Mutating an antibody Fv against a DUF3768 domain-containing protein

The target, a DUF3768 domain-containing protein from Alphaproteobacteria, had this sequence: MNDAAKIAILNDRARQTFMDCRVVITQGIQSLGETATAEILSAVQSFDAFTADNDPYGEHDFGKIIYAGTDVFWKWDYYDLDFTMHSPDPTDTTVTARVLTIMLAEEY

The starting Fv had these heavy-chain and light-chain sequences: VH: QVQLVQSGAEVKKPGSSVKVSCKASGGTFRRDEVSWVRQAPGQGLEWMGGIIFVLGIANYAQKFQGRVTITADESTSTAYMELSSLRSEDTAVYYCARSRLRSTPGDGFDVWGQGTMVTVSS VL: QSVLTQPPSVSGAPGQRVTISCTGGNSYIGLFSIVHWYQQLPGAAPKLLIYGNNKRPSGVPDRFSGSQSGTSASLAITGLQADDEADYYCQSSSLVLNAQFFGGGTQLTVL

This is the structural model for those sequences.
Amino acid sequence: MNDAAKIAILNDRARQTFMDCRVVITQGIQSLGETATAEILSAVQSFDAFTADNDPYGEHDFGKIIYAGTDVFWKWDYYDLDFTMHSPDPTDTTVTARVLTIMLAEEY
Amino acid sequence: QVQLVQSGAEVKKPGSSVKVSCKASGGTFRRDEVSWVRQAPGQGLEWMGGIIFVLGIANYAQKFQGRVTITADESTSTAYMELSSLRSEDTAVYYCARSRLRSTPGDGFDVWGQGTMVTVSS
Amino acid sequence: QSVLTQPPSVSGAPGQRVTISCTGGNSYIGLFSIVHWYQQLPGAAPKLLIYGNNKRPSGVPDRFSGSQSGTSASLAITGLQADDEADYYCQSSSLVLNAQFFGGGTQLTVL
Repeated sequence: MNDAAKIAILNDRARQTFMDCRVVITQGIQSLGETATAEILSAVQSFDAFTADNDPYGEHDFGKIIYAGTDVFWKWDYYDLDFTMHSPDPTDTTVTARVLTIMLAEEY
Repeated sequence: QVQLVQSGAEVKKPGSSVKVSCKASGGTFRRDEVSWVRQAPGQGLEWMGGIIFVLGIANYAQKFQGRVTITADESTSTAYMELSSLRSEDTAVYYCARSRLRSTPGDGFDVWGQGTMVTVSS
Repeated sequence: QSVLTQPPSVSGAPGQRVTISCTGGNSYIGLFSIVHWYQQLPGAAPKLLIYGNNKRPSGVPDRFSGSQSGTSASLAITGLQADDEADYYCQSSSLVLNAQFFGGGTQLTVL
């Protein structure tokens, strides 16, 4: 299995469960209210609409959902465990801190 | 094995501010969220807010929004909580506590500081 | 005035089982929320007892267990011992509200 496929598996598992990662929701998302925030979180967890156009490297590291006419982005960032730099190996969870950011498209 | 060491007890007048420090000893906060929890005499625990240390992202309980500021100093591995416009009802023990950034919502507060007594009296 | 409701006190005899409830609305206990439990002995800082709804930290005996169903969480203590006499707090971590909430606390008396 190549590195992109390994990364996609790790990203999908973390996104679908919010385990082994930190999820950050922006003020733009929170300002939509509790019901909207919960529905957006569920939609991000269930996202599966990857295509060659929107996911050209097959890492499943970014996506767009539409909530009530509003564009919402989610994306992965990979850090080393001490948050000093990019992860030395995003395929290795023992050296990687994963951060999932969920935001309005205008906040990107 | 990290220990959280807090600044000493303080006596303050109403209307003033207090700033309590929480230093990681034997480790760092770089993998942590640091929270502040207070306990008035004979009362329960009350979460005031917290900070994702390396990201600088602070969140506050609605009750304290506008009166509390939580900050992080990476160079000294120290978190701070400042509470302004003190009232007698703010008399409490103030704890810092950390949780690991392993899951979301985070893990529980597995390490606590010793507590800082803040007394607000005229 | 906690948004998480716990009974103010519970009691049990040595060897018995007691449970402590923690009840909130959907915003506080439910989807995208996780419940933790703490033991606080007199004069001490709280100690993490249960995290992630039902997981025990190293060193916590298996007679302590946690569960969550709907908008309610529960701490169970079996084989009750005199040393279990303490205050117990539930705490909700809510991703939707981006905040943490403690219950009002429960005083456990061992008779």

Residues are numbered sequentially along each chain, without an antibody numbering scheme. All structures and binding effects here were inferred by computation rather than observed.

The site spanned the target's Phe18–Cys21 loop, the strand after it, a helical face from Gln30 to Gln45, and a loop around Phe83. The light chain met the helical face, heavy-chain CDR-H3 ran beside Phe18–Val23, and CDR-H1 and CDR-H2 reached target Phe83. Each trial was compared with the parent sequence, meaning the best design up to that point.

Trial 1. Heavy-chain Arg30Tyr/Glu33Gln with light-chain Asn98Leu was predicted to compromise binding severely. In the parent, Arg30 hydrogen-bonded to the backbone of target Asp82 and Phe83, Glu33 formed a salt bridge with target Arg22, and Asn98 lay against target Gln30. The variant could not be placed reliably on the target. Removing charged and polar partners may have been responsible, but no mutation could be singled out.

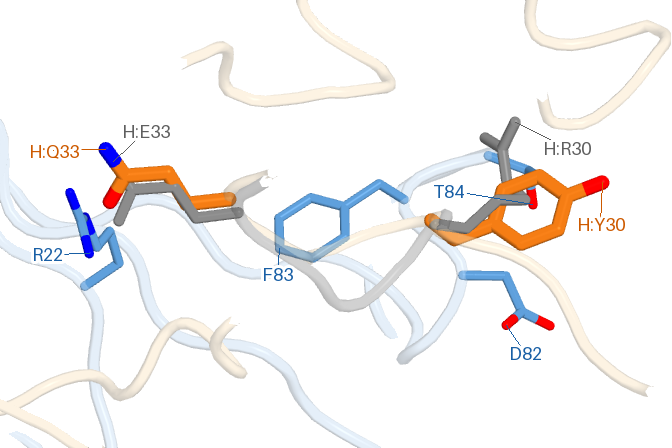
Heavy-chain Arg30Tyr/Glu33Gln is overlaid on the parent's pose near target Arg22, Asp82, Phe83 and Thr84, with old side chains gray, new ones orange and target residues blue. Each close-up shows one of several predicted models, with close polar atoms joined by dashes; the text counts only contacts that most of the models share.

Trial 2. The computed consequence of light-chain Phe32Leu was weakened binding. This CDR-L1 ring had covered target Phe18, Ala38, Leu41, Ser42 and Gln45, whereas leucine reached only Phe18. Heavy-chain Arg31 gained a hydrogen bond to the backbone of target Leu81, evidently too little to compensate. Bridging loop and helix seemed to take a broad side chain.

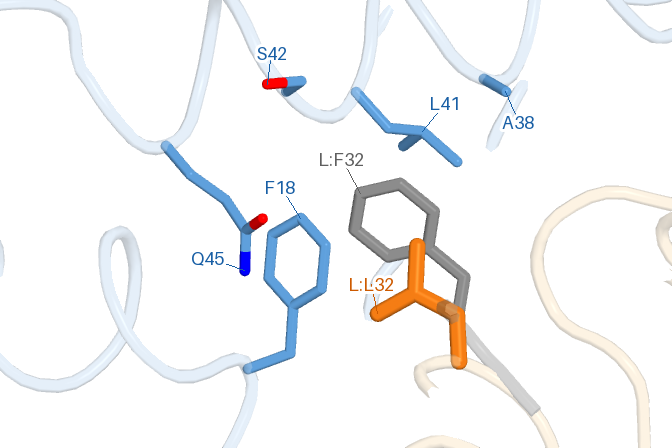
Light-chain Phe32Leu is shown with target Phe18, Ala38, Leu41, Ser42 and Gln45.

Trial 3. The variant with heavy-chain Ile52Leu/Val54Phe and light-chain Gln100Asp was predicted to bind more strongly. In CDR-H2, Val54 had touched only target Phe83, while phenylalanine also reached Tyr79 and Val99. Position 52 stayed against target Arg22, and position 100 made no lasting contact. Heavy-chain Arg31 traded its salt bridge to target Asp82 for packing on Phe83, and heavy-chain Ile57 left target Val24. Fuller coverage of an aromatic patch was the likeliest explanation, though it was not tested alone. All three mutations were carried forward.

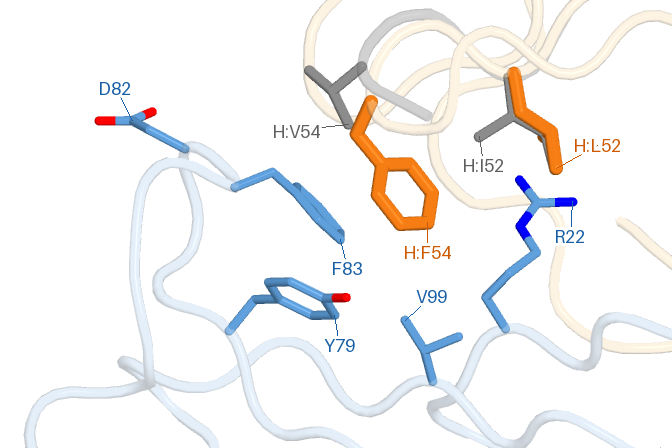
Heavy-chain Ile52Leu/Val54Phe is shown with target Arg22, Tyr79, Phe83 and Val99.

Trial 4. Heavy-chain Arg30Ser/Arg102Pro/Ser103Asn left predicted binding about the same. Serine gave up Arg30's hydrogen bonds and its packing on target Asp82 and Thr84. In CDR-H3, positions 102 and 103 had only grazed the target, and both now hydrogen-bonded through their backbones to target Arg22. The gains may have offset the losses, and the parent sequence was kept.

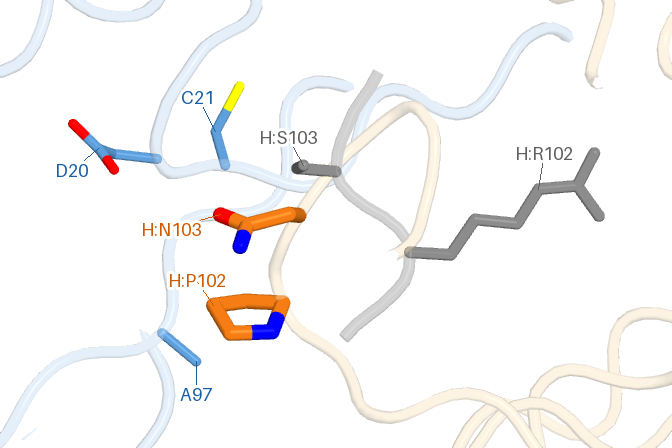
Heavy-chain Arg102Pro/Ser103Asn is shown near target Asp20, Cys21 and Ala97, with the parent overlaid on the new pose.

Trial 5. Heavy-chain Phe54Tyr/Leu101Thr with light-chain Leu95Ile was expected to weaken binding. Tyr54 kept target Phe83 but lost Tyr79 and Val99, perhaps because its hydroxyl suited that patch poorly. In CDR-L3, Leu95 had nestled against target Phe18, Val23 and Leu41, and the differently branched isoleucine missed Val23. Position 101 only brushed target Arg22 before and after. Either packing loss could have mattered.

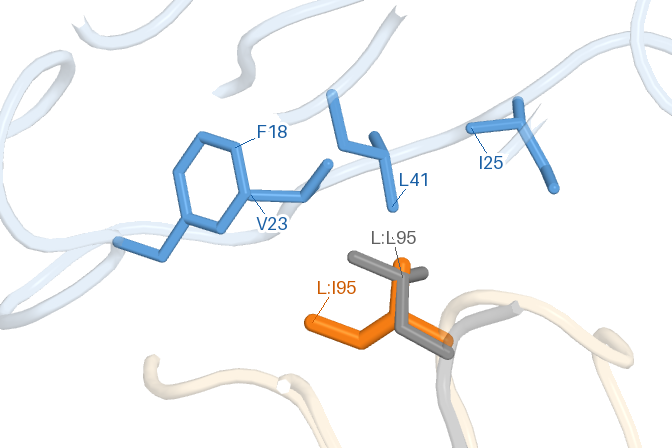
Light-chain Leu95Ile is shown with target Phe18, Val23, Ile25 and Leu41.

Trial 6. The variant with heavy-chain Leu101Ile and light-chain Leu95Arg was predicted to bind far less strongly. No dependable model of the complex emerged. Leu101 had been marginal in the parent, so suspicion fell on Arg95, which would bring a charge among the target's hydrophobic Phe18, Val23 and Leu41. The paired mutations left this unproven.

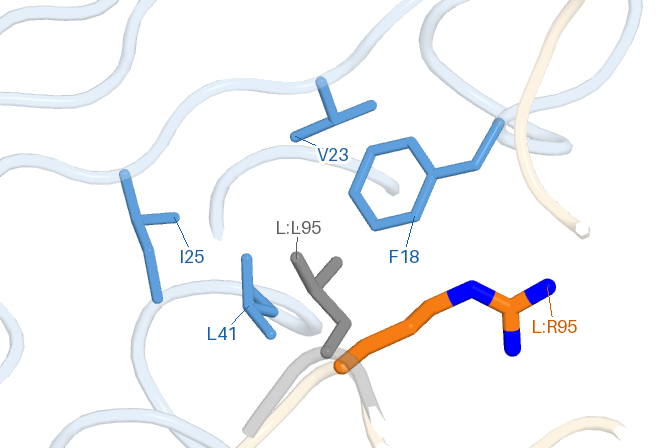
Light-chain Leu95Arg is overlaid on the parent's pose beside target Phe18, Val23, Ile25 and Leu41.

Trial 7. Light-chain Phe32Leu/Val96Thr sharply compromised modelled binding. Leu32 again left the helix and now scarcely reached target Phe18. Val96 had rested on target Glu34, Thr37 and Ala38, but the similarly sized, more polar threonine kept only Ala38. Heavy-chain contacts also rearranged, with Arg31 regaining its salt bridge to target Asp82. The predicted drop exceeded that for Phe32Leu alone, suggesting that Val96 mattered too, although the parent sequences differed.

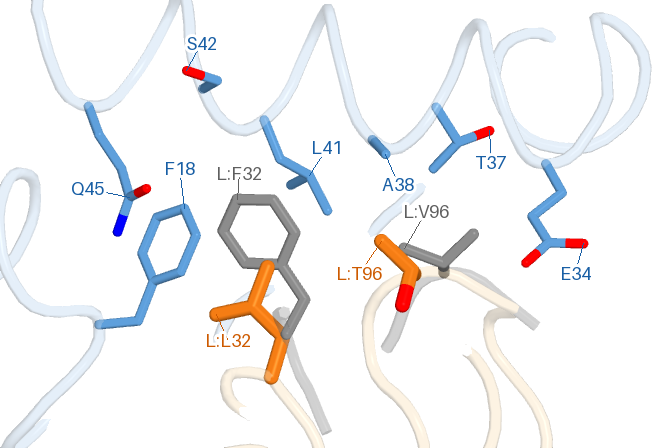
Light-chain Phe32Leu/Val96Thr is shown with target Phe18, Glu34, Thr37, Ala38 and Leu41.

Trial 8. The predicted consequence of light-chain Leu95Gly was greatly weakened binding. Glycine made a backbone hydrogen bond with target Val23 but lost leucine's packing on Phe18, Val23 and Leu41. The pose shifted, and heavy-chain Arg30 let go of target Asp82 while Arg31 engaged it. This single mutation suggested that Leu95 was a hydrophobic anchor for the whole Fv.

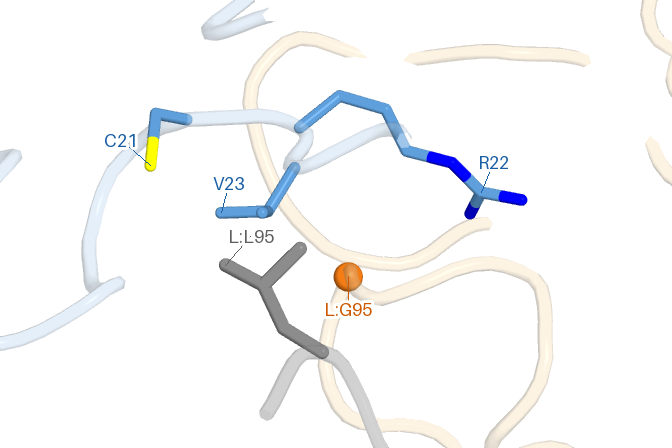
Light-chain Leu95Gly is shown near target Cys21, Arg22 and Val23, with the parent overlaid on the new pose.

Trial 9. The heavy-chain Arg102Thr variant was expected to bind more strongly. Arginine had only skimmed target Cys21, and threonine made no persistent contact, so local contacts did not explain the gain. Elsewhere, heavy-chain Arg31 added a hydrogen bond to the backbone of target Leu81 and packing on Asp82, while light-chain Asn98 reached target Ile25. A shorter side chain may have let the Fv settle differently. Thr102 joined the parent sequence.

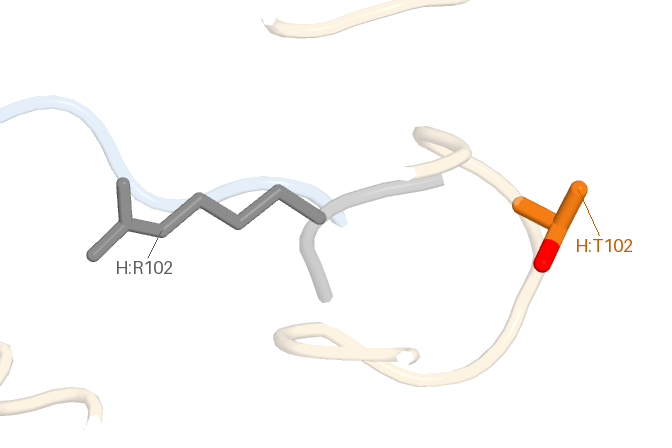
Heavy-chain Arg102Thr is shown with the parent overlaid on the new pose and no target residue near enough to draw.

Trial 10. Heavy-chain Ser103Lys/Pro105Ile was predicted to compromise binding. Ser103 had made backbone hydrogen bonds with target Asp20 and Cys21, whereas lysine hardly met Asp20 despite their opposite charges. Pro105 had lightly touched target Phe18, Met19 and Cys21, and isoleucine brushed only Met19. Heavy-chain Arg31 also lost its bond to target Leu81. Either mutation could have disturbed the CDR-H3 shape needed for backbone pairing.

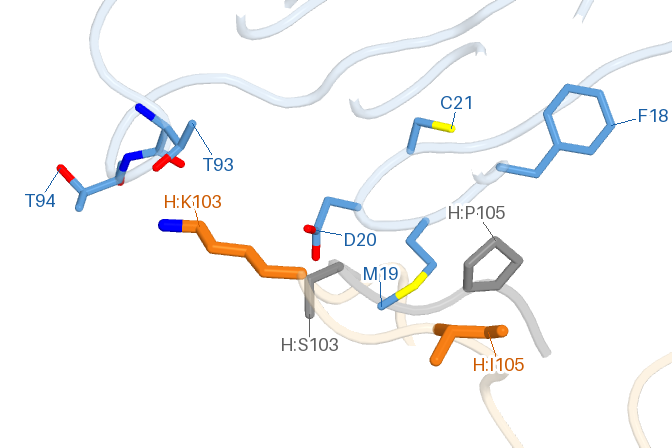
Heavy-chain Ser103Lys/Pro105Ile is shown with target Phe18, Met19, Asp20 and Cys21.

Trial 11. The computed consequence of light-chain Pro57Ala was essentially preserved binding. Neither residue at this CDR-L2 position held a contact with the target, consistent with a position outside the interface. The mutation was not kept.

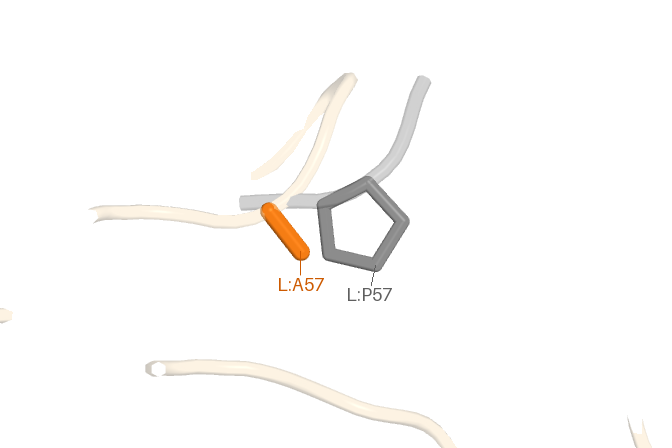
Light-chain Pro57Ala is shown with no target residue near enough to draw.

Trial 12. The heavy-chain Arg30Lys/Pro105Ile variant was predicted to bind less strongly. Lysine kept arginine's charge and its packing on target Asp82 and Thr84, though heavy-chain Arg31 stopped packing on Asp82. Ile105 lost proline's light contacts with the target's Phe18–Cys21 loop. Pro105Ile recurred from trial 10, hinting that proline's rigidity helped, but it was never tested alone.

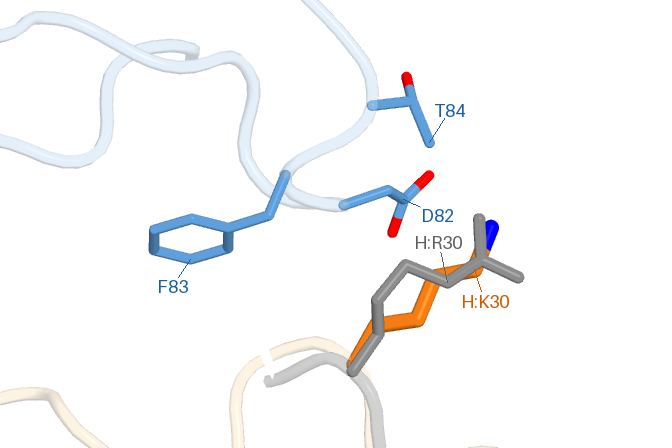
Heavy-chain Arg30Lys is shown with target Asp82, Phe83 and Thr84.

Trial 13. Heavy-chain Leu101Ser with light-chain Ser27Arg was expected to improve binding. In CDR-L1, Ser27's hydrogen bond to target Glu34 became a salt bridge. Ser101 surrendered the packing on target Arg22 and Phe83 that leucine made in this parent. However, heavy-chain Thr102 and Ser103 gained hydrogen bonds to the backbone of target Cys21 and Asp20, respectively. Heavy-chain Leu52 regained target Arg22, while light-chain Asn98 left Ile25. Charge pairing, a better-seated CDR-H3 or both could have helped, and both mutations were carried forward.

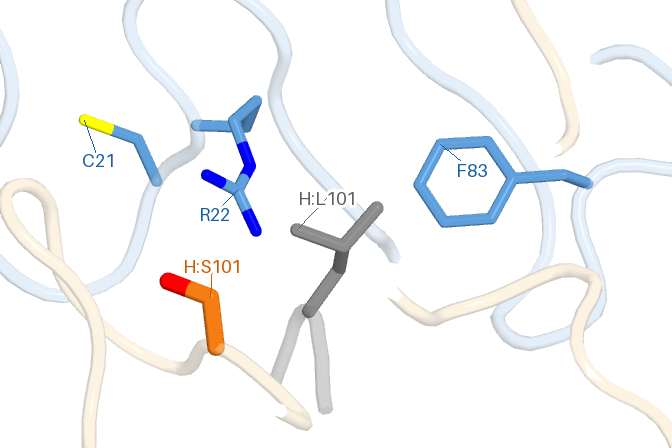
Heavy-chain Leu101Ser is shown with target Cys21, Arg22 and Phe83.

Trial 14. Heavy-chain Leu52Tyr with light-chain Arg27Leu greatly weakened predicted binding. Leu27 still touched target Glu34 but could not form a salt bridge. Tyr52 stayed against target Arg22, yet the newly gained CDR-H3 hydrogen bonds disappeared, as did the bond from heavy-chain Arg31 to target Leu81. The lost charge or the bulkier ring may have unsettled the interface.

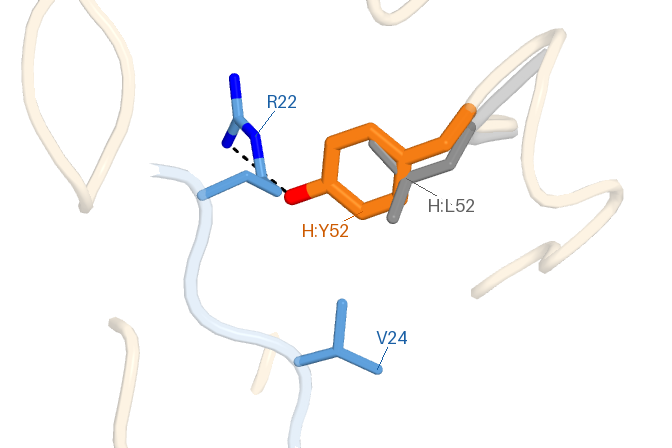
Heavy-chain Leu52Tyr is shown with target Arg22 and Val24.

Trial 15. The heavy-chain Arg30Tyr/Phe54Ile variant was expected to bind less strongly. Tyr30 kept target Asp82 but lost Thr84. Ile54, like valine and tyrosine before it, reached target Phe83 without Tyr79 or Val99. Heavy-chain Leu55 and Ile57 picked up target Phe83 and Val24, respectively, while Arg31 lost its bond to Leu81. The pattern again pointed to phenylalanine at position 54, though the two mutations were not separated.

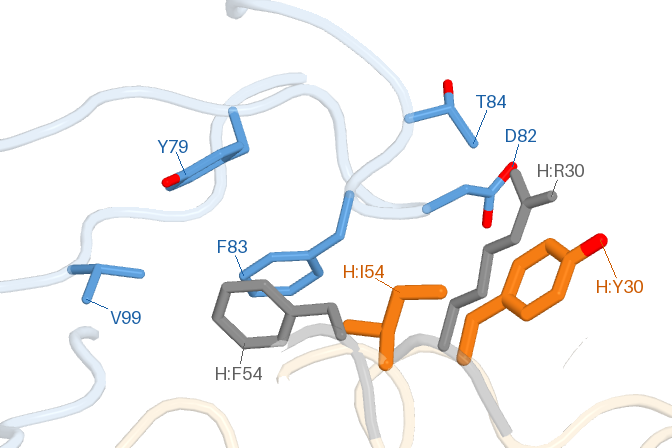
Heavy-chain Arg30Tyr/Phe54Ile is shown with target Tyr79, Asp82, Phe83, Thr84 and Val99.

The best design came from trial 13 and carried heavy-chain Ile52Leu/Val54Phe/Leu101Ser/Arg102Thr and light-chain Ser27Arg/Gln100Asp. It was predicted to bind far better than the starting Fv, with a confidently modelled interface.

Its sequences were: VH: QVQLVQSGAEVKKPGSSVKVSCKASGGTFRRDEVSWVRQAPGQGLEWMGGILFFLGIANYAQKFQGRVTITADESTSTAYMELSSLRSEDTAVYYCARSRSTSTPGDGFDVWGQGTMVTVSS VL: QSVLTQPPSVSGAPGQRVTISCTGGNRYIGLFSIVHWYQQLPGAAPKLLIYGNNKRPSGVPDRFSGSQSGTSASLAITGLQADDEADYYCQSSSLVLNADFFGGGTQLTVL

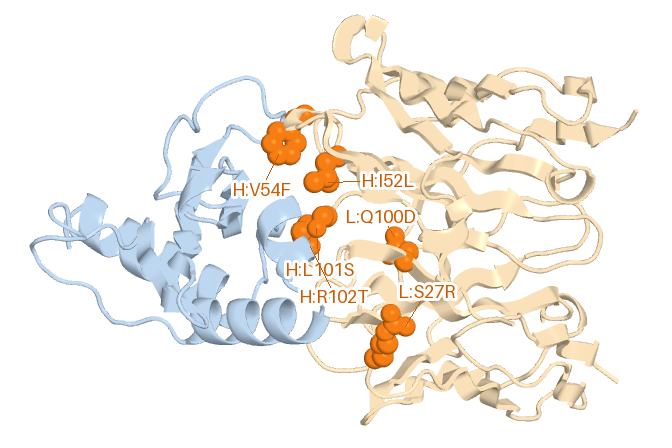
The whole final complex is shown with the target pale blue, the binder pale orange and side chains that differ from the start as orange spheres.

Against this target, the predictions favored hydrophobic side chains of the right shape. The firmest evidence was for light-chain Leu95 against target Phe18, Val23 and Leu41, and light-chain Phe32 spanning Phe18 and the helix. Combined mutations also supported light-chain Val96 on that helix and heavy-chain Phe54 against target Tyr79, Phe83 and Val99.

Around these, the predictions favored a positive charge at light-chain 27 facing target Glu34, with heavy-chain Arg30 and Arg31 beside the target's Leu81–Thr84 loop. Heavy-chain CDR-H3 did best in the models with small residues at 101–103 and proline at 105, with positions 102–104 hydrogen-bonding to the target backbone between Phe18 and Val23. The predictions argued against shrinking light-chain 32 or 95 and, less certainly, against putting charge at light-chain 95, adding polarity at light-chain 96, enlarging heavy-chain 52, or replacing heavy-chain Phe54 or Pro105.